Client: The site on this target poses a mixed chemical problem. Greasy and aromatic side chains (Phe53, Trp55, Leu58, Leu71) lie close to charged ones (Lys39, Asp61) and to exposed backbone around Val31 and Ser32, so a binder has to cover oil, answer charge and satisfy polar groups at once. The target is a MarR family transcriptional regulator from Streptomyces, possibly one domain of it, and the binder is an antibody Fv. Residues are numbered sequentially along each chain, not by an antibody scheme.

Target sequence: MITPTKGIAPDRCLLAVGAQVLLQLDEPRSVSQTWARLKTWRAGHGHSSPVSFGWFVLALDVLYSMGAIELDQDILVARSMHAAPLER

Starting VH and VL, the first parent sequence: VH: QVQLPESGPRLVKPSETLSLTCSVSGESISKSFVLWTWIRQHPGKGLEWIGNIDSEESTDYSPSLKTRLTISIDTSKNQFYLRLNSATAADTAVYYCARYEITLRKYGFAAALMDVWGQGTTVTVSS VL: DIVMTQSPLSLPVTPGEPASISCRSSQSLLASNGKNLLDWYLQKPGQSPQLLIYLASNRLSGVPDRFSGSGSGTYFTLKISRVEAEDVGVYYCMQSYQGTPTFGQGTKVEIK

Consultant: One caution covers everything that follows: the structures and the binding outcomes are all computed, and none is measured.

Client: Step 1 is p.Phe109Leu in VH, in CDR-H3. How do you rate it as a modification to binding?

Consultant: Harmful, most likely, by the predictions. VH Phe109 lies against target Leu60, Asp61, Tyr64 and Leu71, and its backbone hydrogen-bonds to Asp61. Leu109 keeps only a marginal contact with Asp61. VH Ser32 also loses its hydrogen bonds to the backbone of target Val31 and Ser32, though it gains one to Asp74. Leucine is greasy but smaller and not aromatic, which probably leaves this patch less well covered. The parent sequence stays.

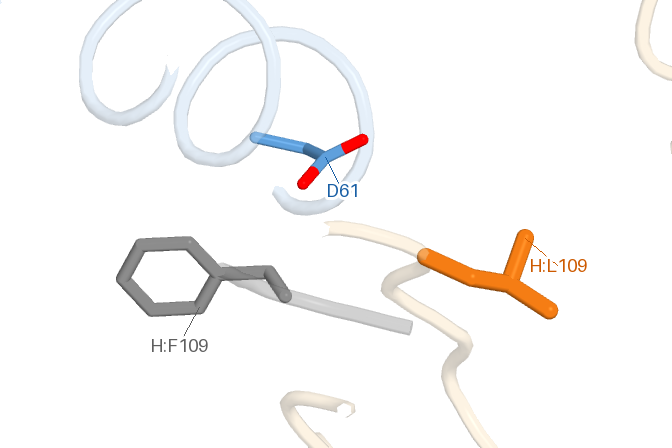
VH p.Phe109Leu beside target Asp61, with the old side chain gray, the new one orange and target residues blue; the old binder is laid onto the new pose. Only one of the repeated predictions is pictured each time, with dashes for its possible hydrogen bonds; a bond that most other predictions lack is treated as absent in the text.

Client: Step 2 joins two VH changes, p.Asp60Ser in CDR-H2 and p.Gly108Ala in CDR-H3. Should the variant be considered a downgrade from the parent sequence?

Consultant: Yes, a large downgrade is predicted. VH Asp60 forms a salt bridge with target Lys39; Ser60 keeps a hydrogen bond to that lysine but has no charge to offer. Position 108 only grazes target Asp61 and Tyr64, before and after. The salt bridge from VH Arg105 to target Asp61 disappears as well. Losing charge pairing is a plausible cause, but the two changes are not separated. The parent sequence is unchanged.

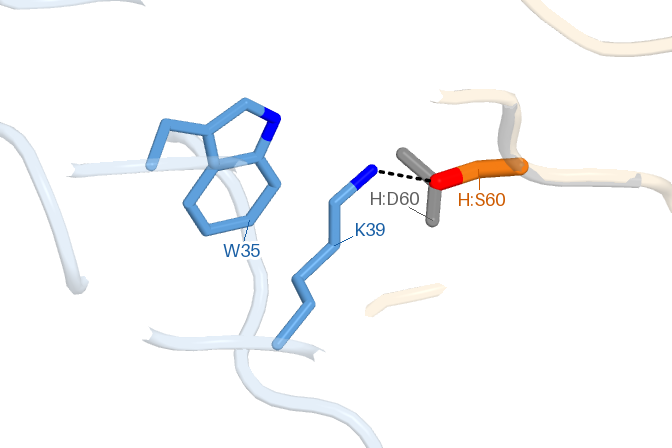
VH p.Asp60Ser beside target Trp35 and Lys39.

Client: Step 3 is p.Glu56Lys in VH, in CDR-H2. Does this variant bind the target more tightly than the parent sequence?

Consultant: No; binding is predicted to be weaker. VH Glu56 rests against target Ser32 and Gln33, while Lys56 makes only slight contact with Ser32. Nearby, VH Ser32 gives up its hydrogen bonds to target Val31 and Ser32 and picks up one to Asp74. The reversed charge seems to suit this spot poorly, though the contacts do not prove that charge is the reason. The parent sequence stays.

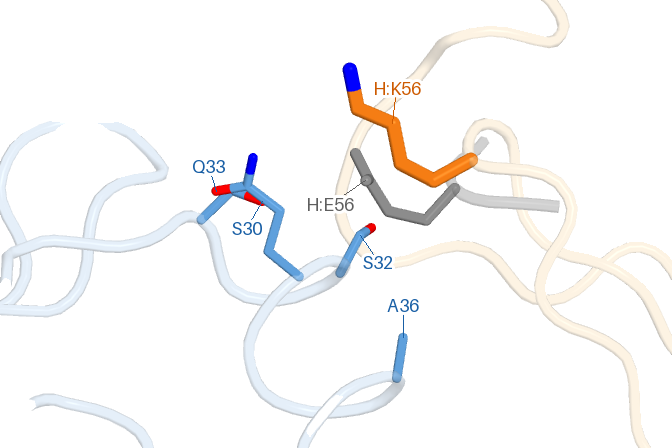
VH p.Glu56Lys beside target Ser30, Ser32, Gln33 and Ala36.

Client: Step 4 pairs p.Ser32Leu in CDR-H1 with p.Ser58Gly in CDR-H2, both in VH. What do they do to binding?

Consultant: Together they are predicted to impair it badly. VH Ser32 is a hub of hydrogen bonds to target Val31 and Ser32, and it also touches Asp74. Leu32 keeps only the Asp74 contact. VH Ser58 touches target Ala36 and hydrogen-bonds to Lys39; Gly58 has no steady contact. A leucine side chain cannot hydrogen-bond, which probably matters here, but the share owed to each change is unknown. Neither is carried forward.

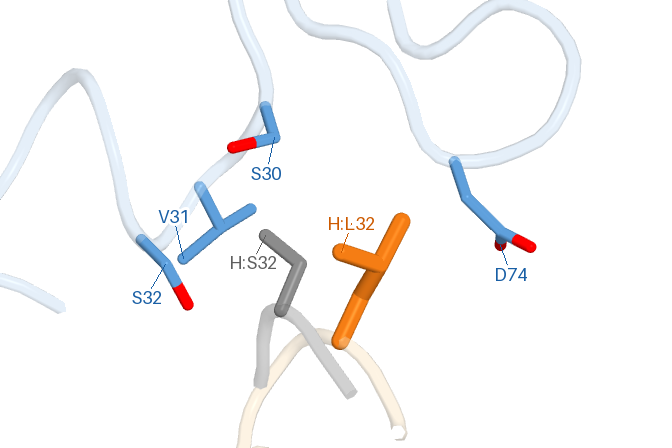
VH p.Ser32Leu beside target Ser30, Val31, Ser32 and Asp74.

Client: Step 5 turns to the light chain: p.Ser32Arg in VL, in CDR-L1. How do you rate it?

Consultant: Harmful, most likely, and by a wide margin in the predictions. VL Ser32 sits against target Asp11 and hydrogen-bonds to the backbone of Leu14. Arg32 loses both and merely brushes Cys13. Across the interface, VH Ser32 also loses some of its hydrogen bonding to target Val31 and Ser32. Arginine is far larger than serine and positively charged, and this spot apparently does not accommodate it. The parent sequence stays.

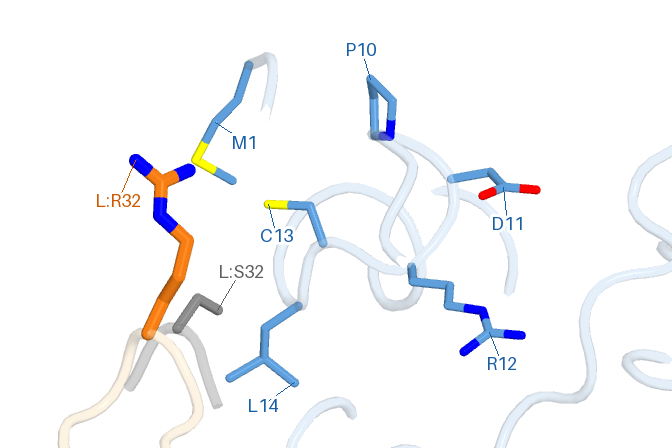
VL p.Ser32Arg beside target Met1, Pro10, Asp11, Arg12, Cys13 and Leu14.

Client: Step 6 returns to CDR-H3 with p.Phe109Ile in VH. Is it a downgrade from the parent sequence?

Consultant: Yes, a downgrade is predicted. Ile109 has no steady contact with the target, so everything VH Phe109 does at Leu60, Asp61, Tyr64 and Leu71 is gone. VH Ala110 moves onto Asp61, which does not appear to compensate. As with leucine, a greasy side chain without an aromatic ring seems not to be enough. The parent sequence is unchanged.

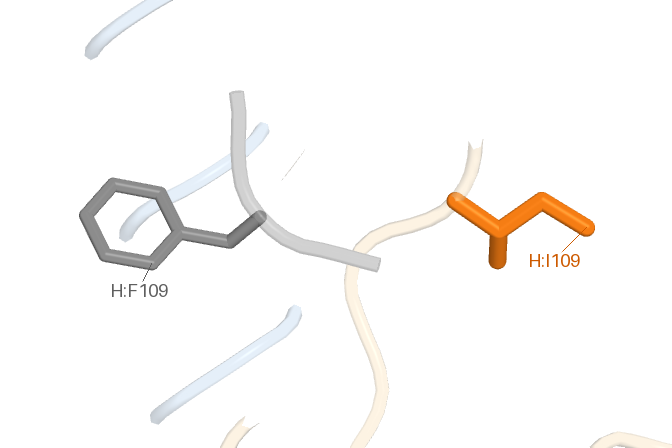
VH p.Phe109Ile, with the old binder laid onto the new pose; no target residue is close enough to be drawn.

Client: Step 7 is p.Tyr100Asn in VH, also in CDR-H3. Does the variant bind more tightly than the parent sequence?

Consultant: No, binding is predicted to be essentially unchanged. VH Tyr100 lies against target Phe53, and Asn100 has only a faint contact there. Losing an aromatic neighbor might be expected to cost something, and the contacts do not show why it doesn't. The tyrosine may simply contribute little. The parent sequence stays.

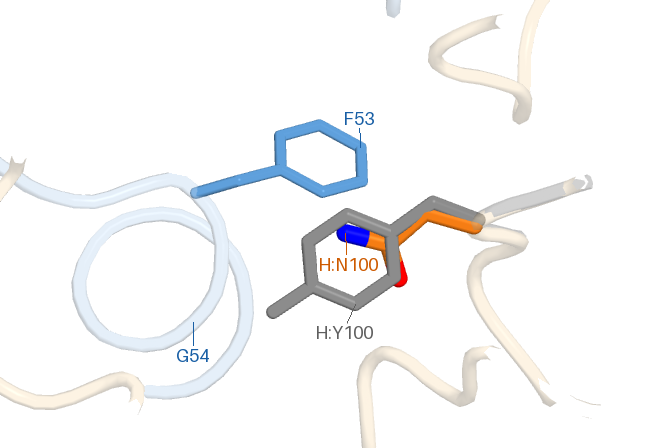
VH p.Tyr100Asn beside target Phe53 and Gly54.

Client: Step 8 is p.Phe109Gly in VH. What does it do to binding?

Consultant: It is predicted to impair binding. Gly109 has no side chain to cover the greasy patch and only skims target Asp61. VH Lys106 now reaches Tyr64 and VH Ala110 reaches Asp61, but the salt bridge between VH Arg105 and target Asp61 is lost. The missing bulk is the likeliest reason. The parent sequence stays.

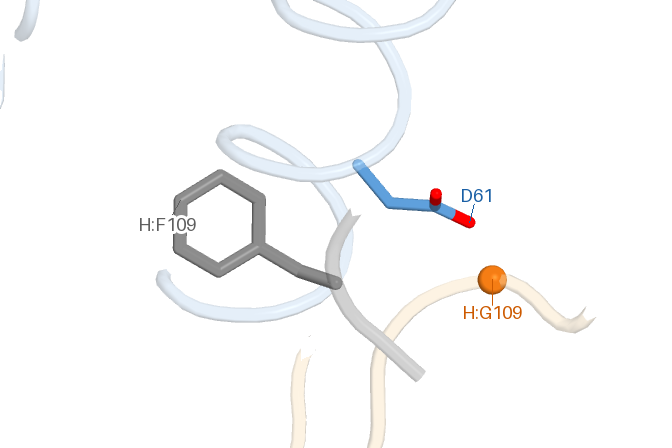
VH p.Phe109Gly beside target Asp61, with the old binder laid onto the new pose.

Client: Step 9 is p.Asp54Glu in VH, in CDR-H2. How do you rate it?

Consultant: Neutral, most likely, on the predictions. VH Asp54 makes only slight contact with target Ser32 and Trp35. The longer Glu54 settles against Trp35, while VL Lys35 loses its contact with target Leu58. The negative charge is kept, and the small gain and loss may offset each other. The parent sequence is unchanged.

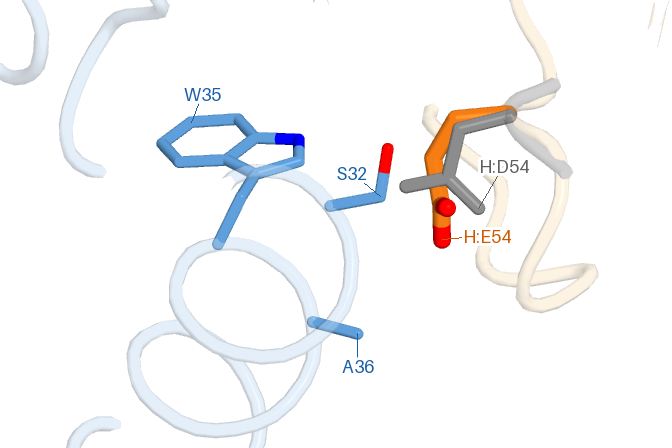
VH p.Asp54Glu beside target Ser32, Trp35 and Ala36.

Client: Step 10 is p.Leu37Val in VL, in CDR-L1. Should it be considered a downgrade from the parent sequence?

Consultant: Yes, a downgrade is predicted. VL Leu37 covers target Gly54, Trp55 and Leu58, whereas Val37 retains just a light touch on Leu58. The hydrogen bond from VL Ser32 to the backbone of Leu14 goes too. Valine is equally greasy but shorter, and probably covers too little here. The parent sequence stays.

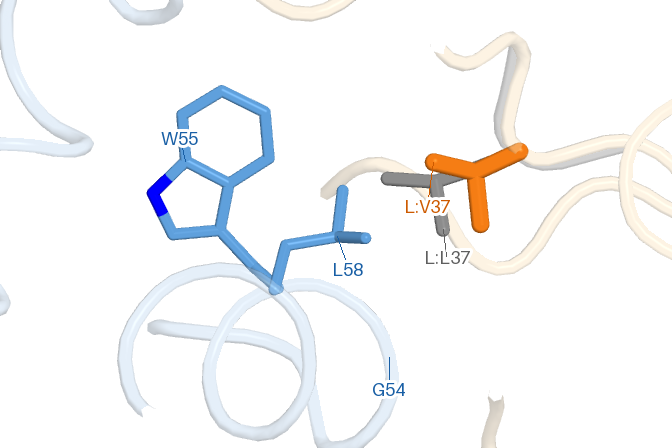
VL p.Leu37Val beside target Gly54, Trp55 and Leu58.

Client: Step 11 is p.Ser32Pro in VL. Does this variant bind more tightly than the parent sequence?

Consultant: No; binding is predicted to be much weaker. Pro32 does gain contact with target Leu14 and Trp55, but the hydrogen bond to the Leu14 backbone is gone. Its neighbors VL Asn33 and Lys35 lose their contacts with Leu14 and Leu58. Proline's side chain cannot hydrogen-bond, and the added greasy contact apparently does not make up for that. The parent sequence stays.

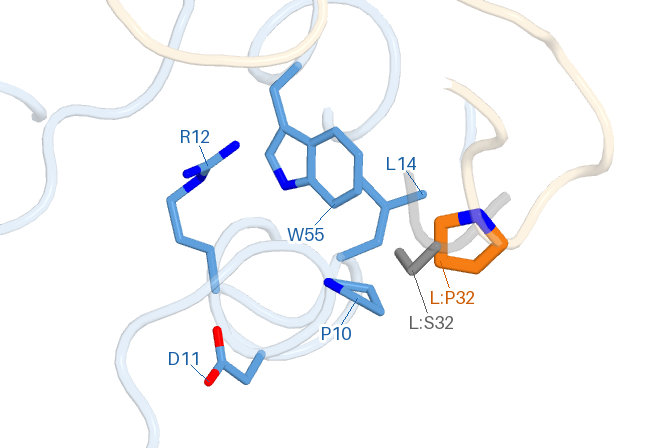
VL p.Ser32Pro beside target Pro10, Asp11, Arg12, Leu14 and Trp55.

Client: Step 12 is p.Tyr107His in VH, in CDR-H3. What does it do to binding?

Consultant: It is predicted to enhance binding. The contacts give little explanation: VH Tyr107 just reaches target Tyr64, and His107 just reaches Tyr64 and Asp61. VL Leu37 even loses its contact with Trp55. Histidine is smaller and more polar than tyrosine, which may suit this edge, but that is a weak inference. The change is carried forward, so the parent sequence now has VH His107.

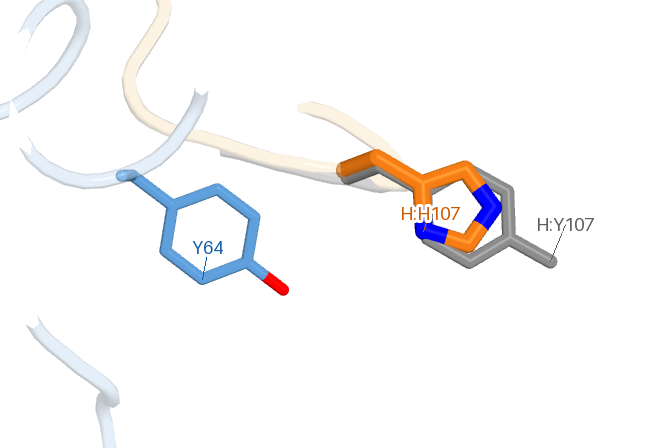
VH p.Tyr107His beside target Tyr64.

Client: Step 13 joins p.Leu35Val in VH, in CDR-H1, with p.Ser32Asp in VL, in CDR-L1. How do you rate the pair?

Consultant: Beneficial, most likely, by the predictions. VH Val35 keeps the contact with target Phe53 that Leu35 has. VL Asp32 keeps the hydrogen bond to the backbone of Leu14, adds a backbone-to-backbone one with Thr3, and touches Ile2, Ile8, Cys13 and Leu14. The new contacts gather around the aspartate, which keeps a polar side chain at this spot, but no variant tests either change alone. Both join the parent sequence.

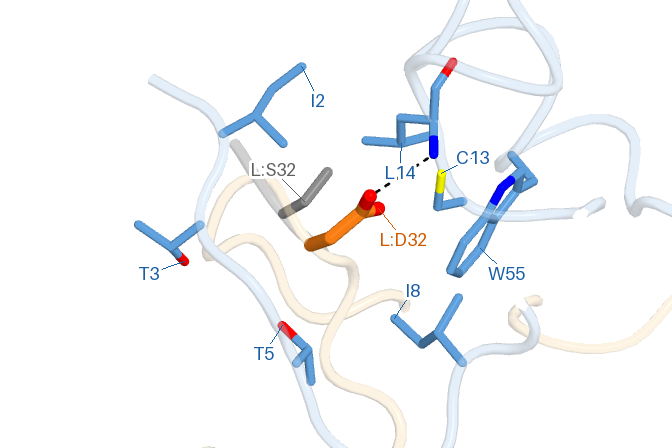
VL p.Ser32Asp beside target Ile2, Thr3, Thr5, Ile8, Cys13, Leu14 and Trp55.

Client: Step 14 is p.Asp54Asn in VH. Is it a downgrade from the parent sequence?

Consultant: No, an upgrade is predicted. VH Asp54 only skims target Ser32 and Trp35, while the side chain of Asn54 hydrogen-bonds to the backbone of Ser32. The backbone of VH Thr59 also gains a hydrogen bond to Lys39, though VH Ser32 loses one of its several to target Ser32. A neutral, polar amide probably suits exposed backbone better than a negative charge does. Asn54 joins the parent sequence.

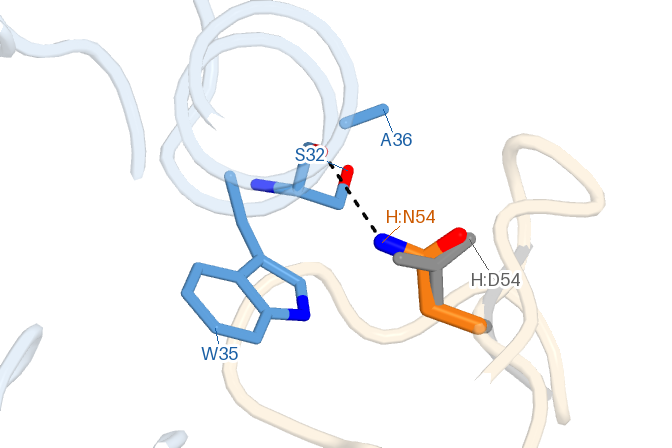
VH p.Asp54Asn beside target Ser32, Trp35 and Ala36.

Client: Step 15 pairs p.Tyr100Trp and p.Thr103Ala, both in VH CDR-H3. Does the variant bind more tightly than the parent sequence?

Consultant: No, binding is predicted to be essentially unchanged. Trp100 lies against target Phe53 just as Tyr100 does, and position 103 has no steady contact with either residue. One aromatic ring replaces another, so little seems to be gained. The parent sequence stays.

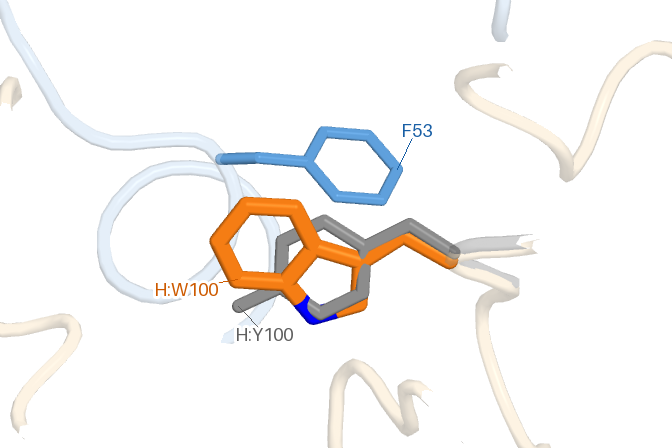
VH p.Tyr100Trp beside target Phe53.

Client: Step 16 is p.Leu104Phe in VH, in CDR-H3. What does it do to binding?

Consultant: It is predicted to leave binding about where it was. VH Leu104 touches target Leu71; Phe104 touches Leu71 and Tyr64, and VH Phe33 reaches Leu71 again. The extra greasy contact brings no predicted benefit, and the contacts do not say why. The parent sequence is unchanged.

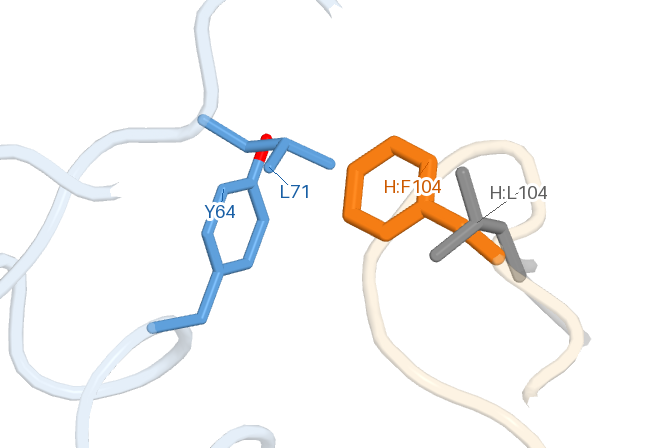
VH p.Leu104Phe beside target Tyr64 and Leu71.

Client: Step 17 is p.Ala31Pro in VL, in CDR-L1. How do you rate it?

Consultant: Neutral, most likely, on the predictions. Both residues lie against target Trp55, and Pro31 adds Leu14. In exchange, VL Asp32 loses its hydrogen bond to the Leu14 backbone, and VL Asn33 loses its contact with Leu14. The gain and the losses may cancel. The parent sequence stays.

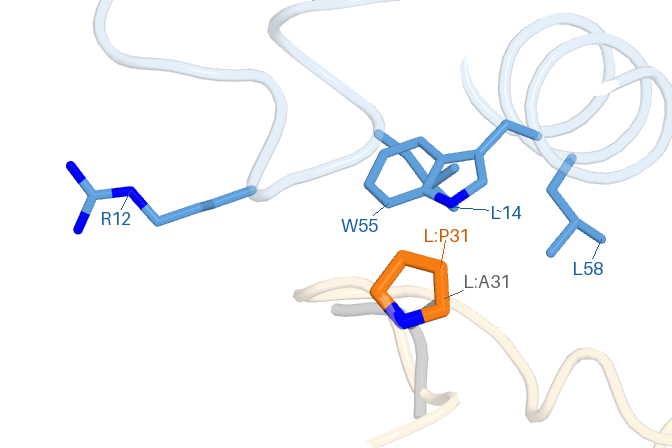
VL p.Ala31Pro beside target Arg12, Leu14, Trp55 and Leu58.

Client: Step 18 joins p.Ser32Phe in CDR-H1 with p.Glu56Asp in CDR-H2, both in VH. Should it be considered a downgrade from the parent sequence?

Consultant: Yes, a large downgrade is predicted. Phe32 touches target Ser30 and Asp74 but makes none of the hydrogen bonds that VH Ser32 makes to Val31 and Ser32. Asp56 stays against Ser32 and Gln33 and gains a hydrogen bond to the Gln33 backbone, but loses Ala36. Phenylalanine's side chain cannot replace serine's polar contacts, a likely though unisolated cause. Neither change is kept.

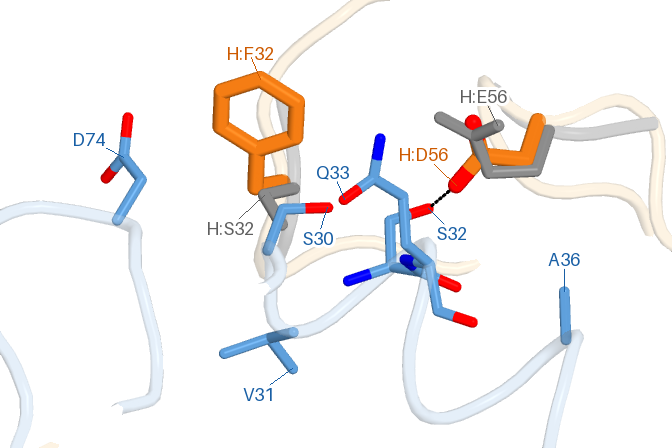
VH p.Ser32Phe and p.Glu56Asp beside target Ser30, Val31, Ser32, Gln33, Ala36 and Asp74.

Client: Which sequence stands as the overall best?

Consultant: It is the parent sequence from step 14, carrying p.Leu35Val, p.Asp54Asn and p.Tyr107His in VH and p.Ser32Asp in VL. It is predicted to bind far better than the starting design.

Best VH and VL: VH: QVQLPESGPRLVKPSETLSLTCSVSGESISKSFVVWTWIRQHPGKGLEWIGNINSEESTDYSPSLKTRLTISIDTSKNQFYLRLNSATAADTAVYYCARYEITLRKHGFAAALMDVWGQGTTVTVSS VL: DIVMTQSPLSLPVTPGEPASISCRSSQSLLADNGKNLLDWYLQKPGQSPQLLIYLASNRLSGVPDRFSGSGSGTYFTLKISRVEAEDVGVYYCMQSYQGTPTFGQGTKVEIK

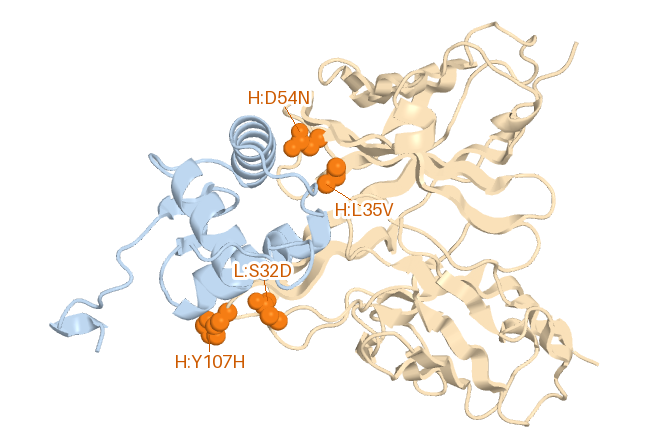
The whole final complex, with the target pale blue, the binder pale orange and the side chains that differ from the start shown as orange spheres.

Client: What, then, does this target want from a binder?

Consultant: The predictions favor a large aromatic at VH 109, against target Leu60, Asp61, Tyr64 and Leu71; leucine, isoleucine and glycine all fare worse there. They favor leucine over the shorter valine at VL 37, facing Gly54, Trp55 and Leu58.

Around target Val31 and Ser32, they favor small, polar serine at VH 32. Both greasy replacements come with large predicted losses, though each arrives with a second change. Asparagine at VH 54 adds to this polar network, where aspartate and glutamate do no better than each other. At VH 56, glutamate looks preferable to lysine, while aspartate is tested only alongside another change.

For charge, the model pairs VH Asp60 with target Lys39 and VH Arg105 with target Asp61. Keeping both is sensible, but Asp60 is tested only in a pair and Arg105 not at all.

At VL 32, near the Leu14 backbone, arginine and proline are best avoided. Aspartate looks favorable, with the doubt that it arrives together with VH Val35. Histidine at VH 107 is also favored, for reasons the contacts leave open.

VH 100 and 104 and VL 31 look tolerant, so they are poor places to expect large gains. Overall, the predictions favor broad greasy cover at VH 109 and VL 37, small or neutral polar groups facing exposed backbone, and opposite charges facing Lys39 and Asp61. What they count against is greasy bulk where hydrogen bonds are needed.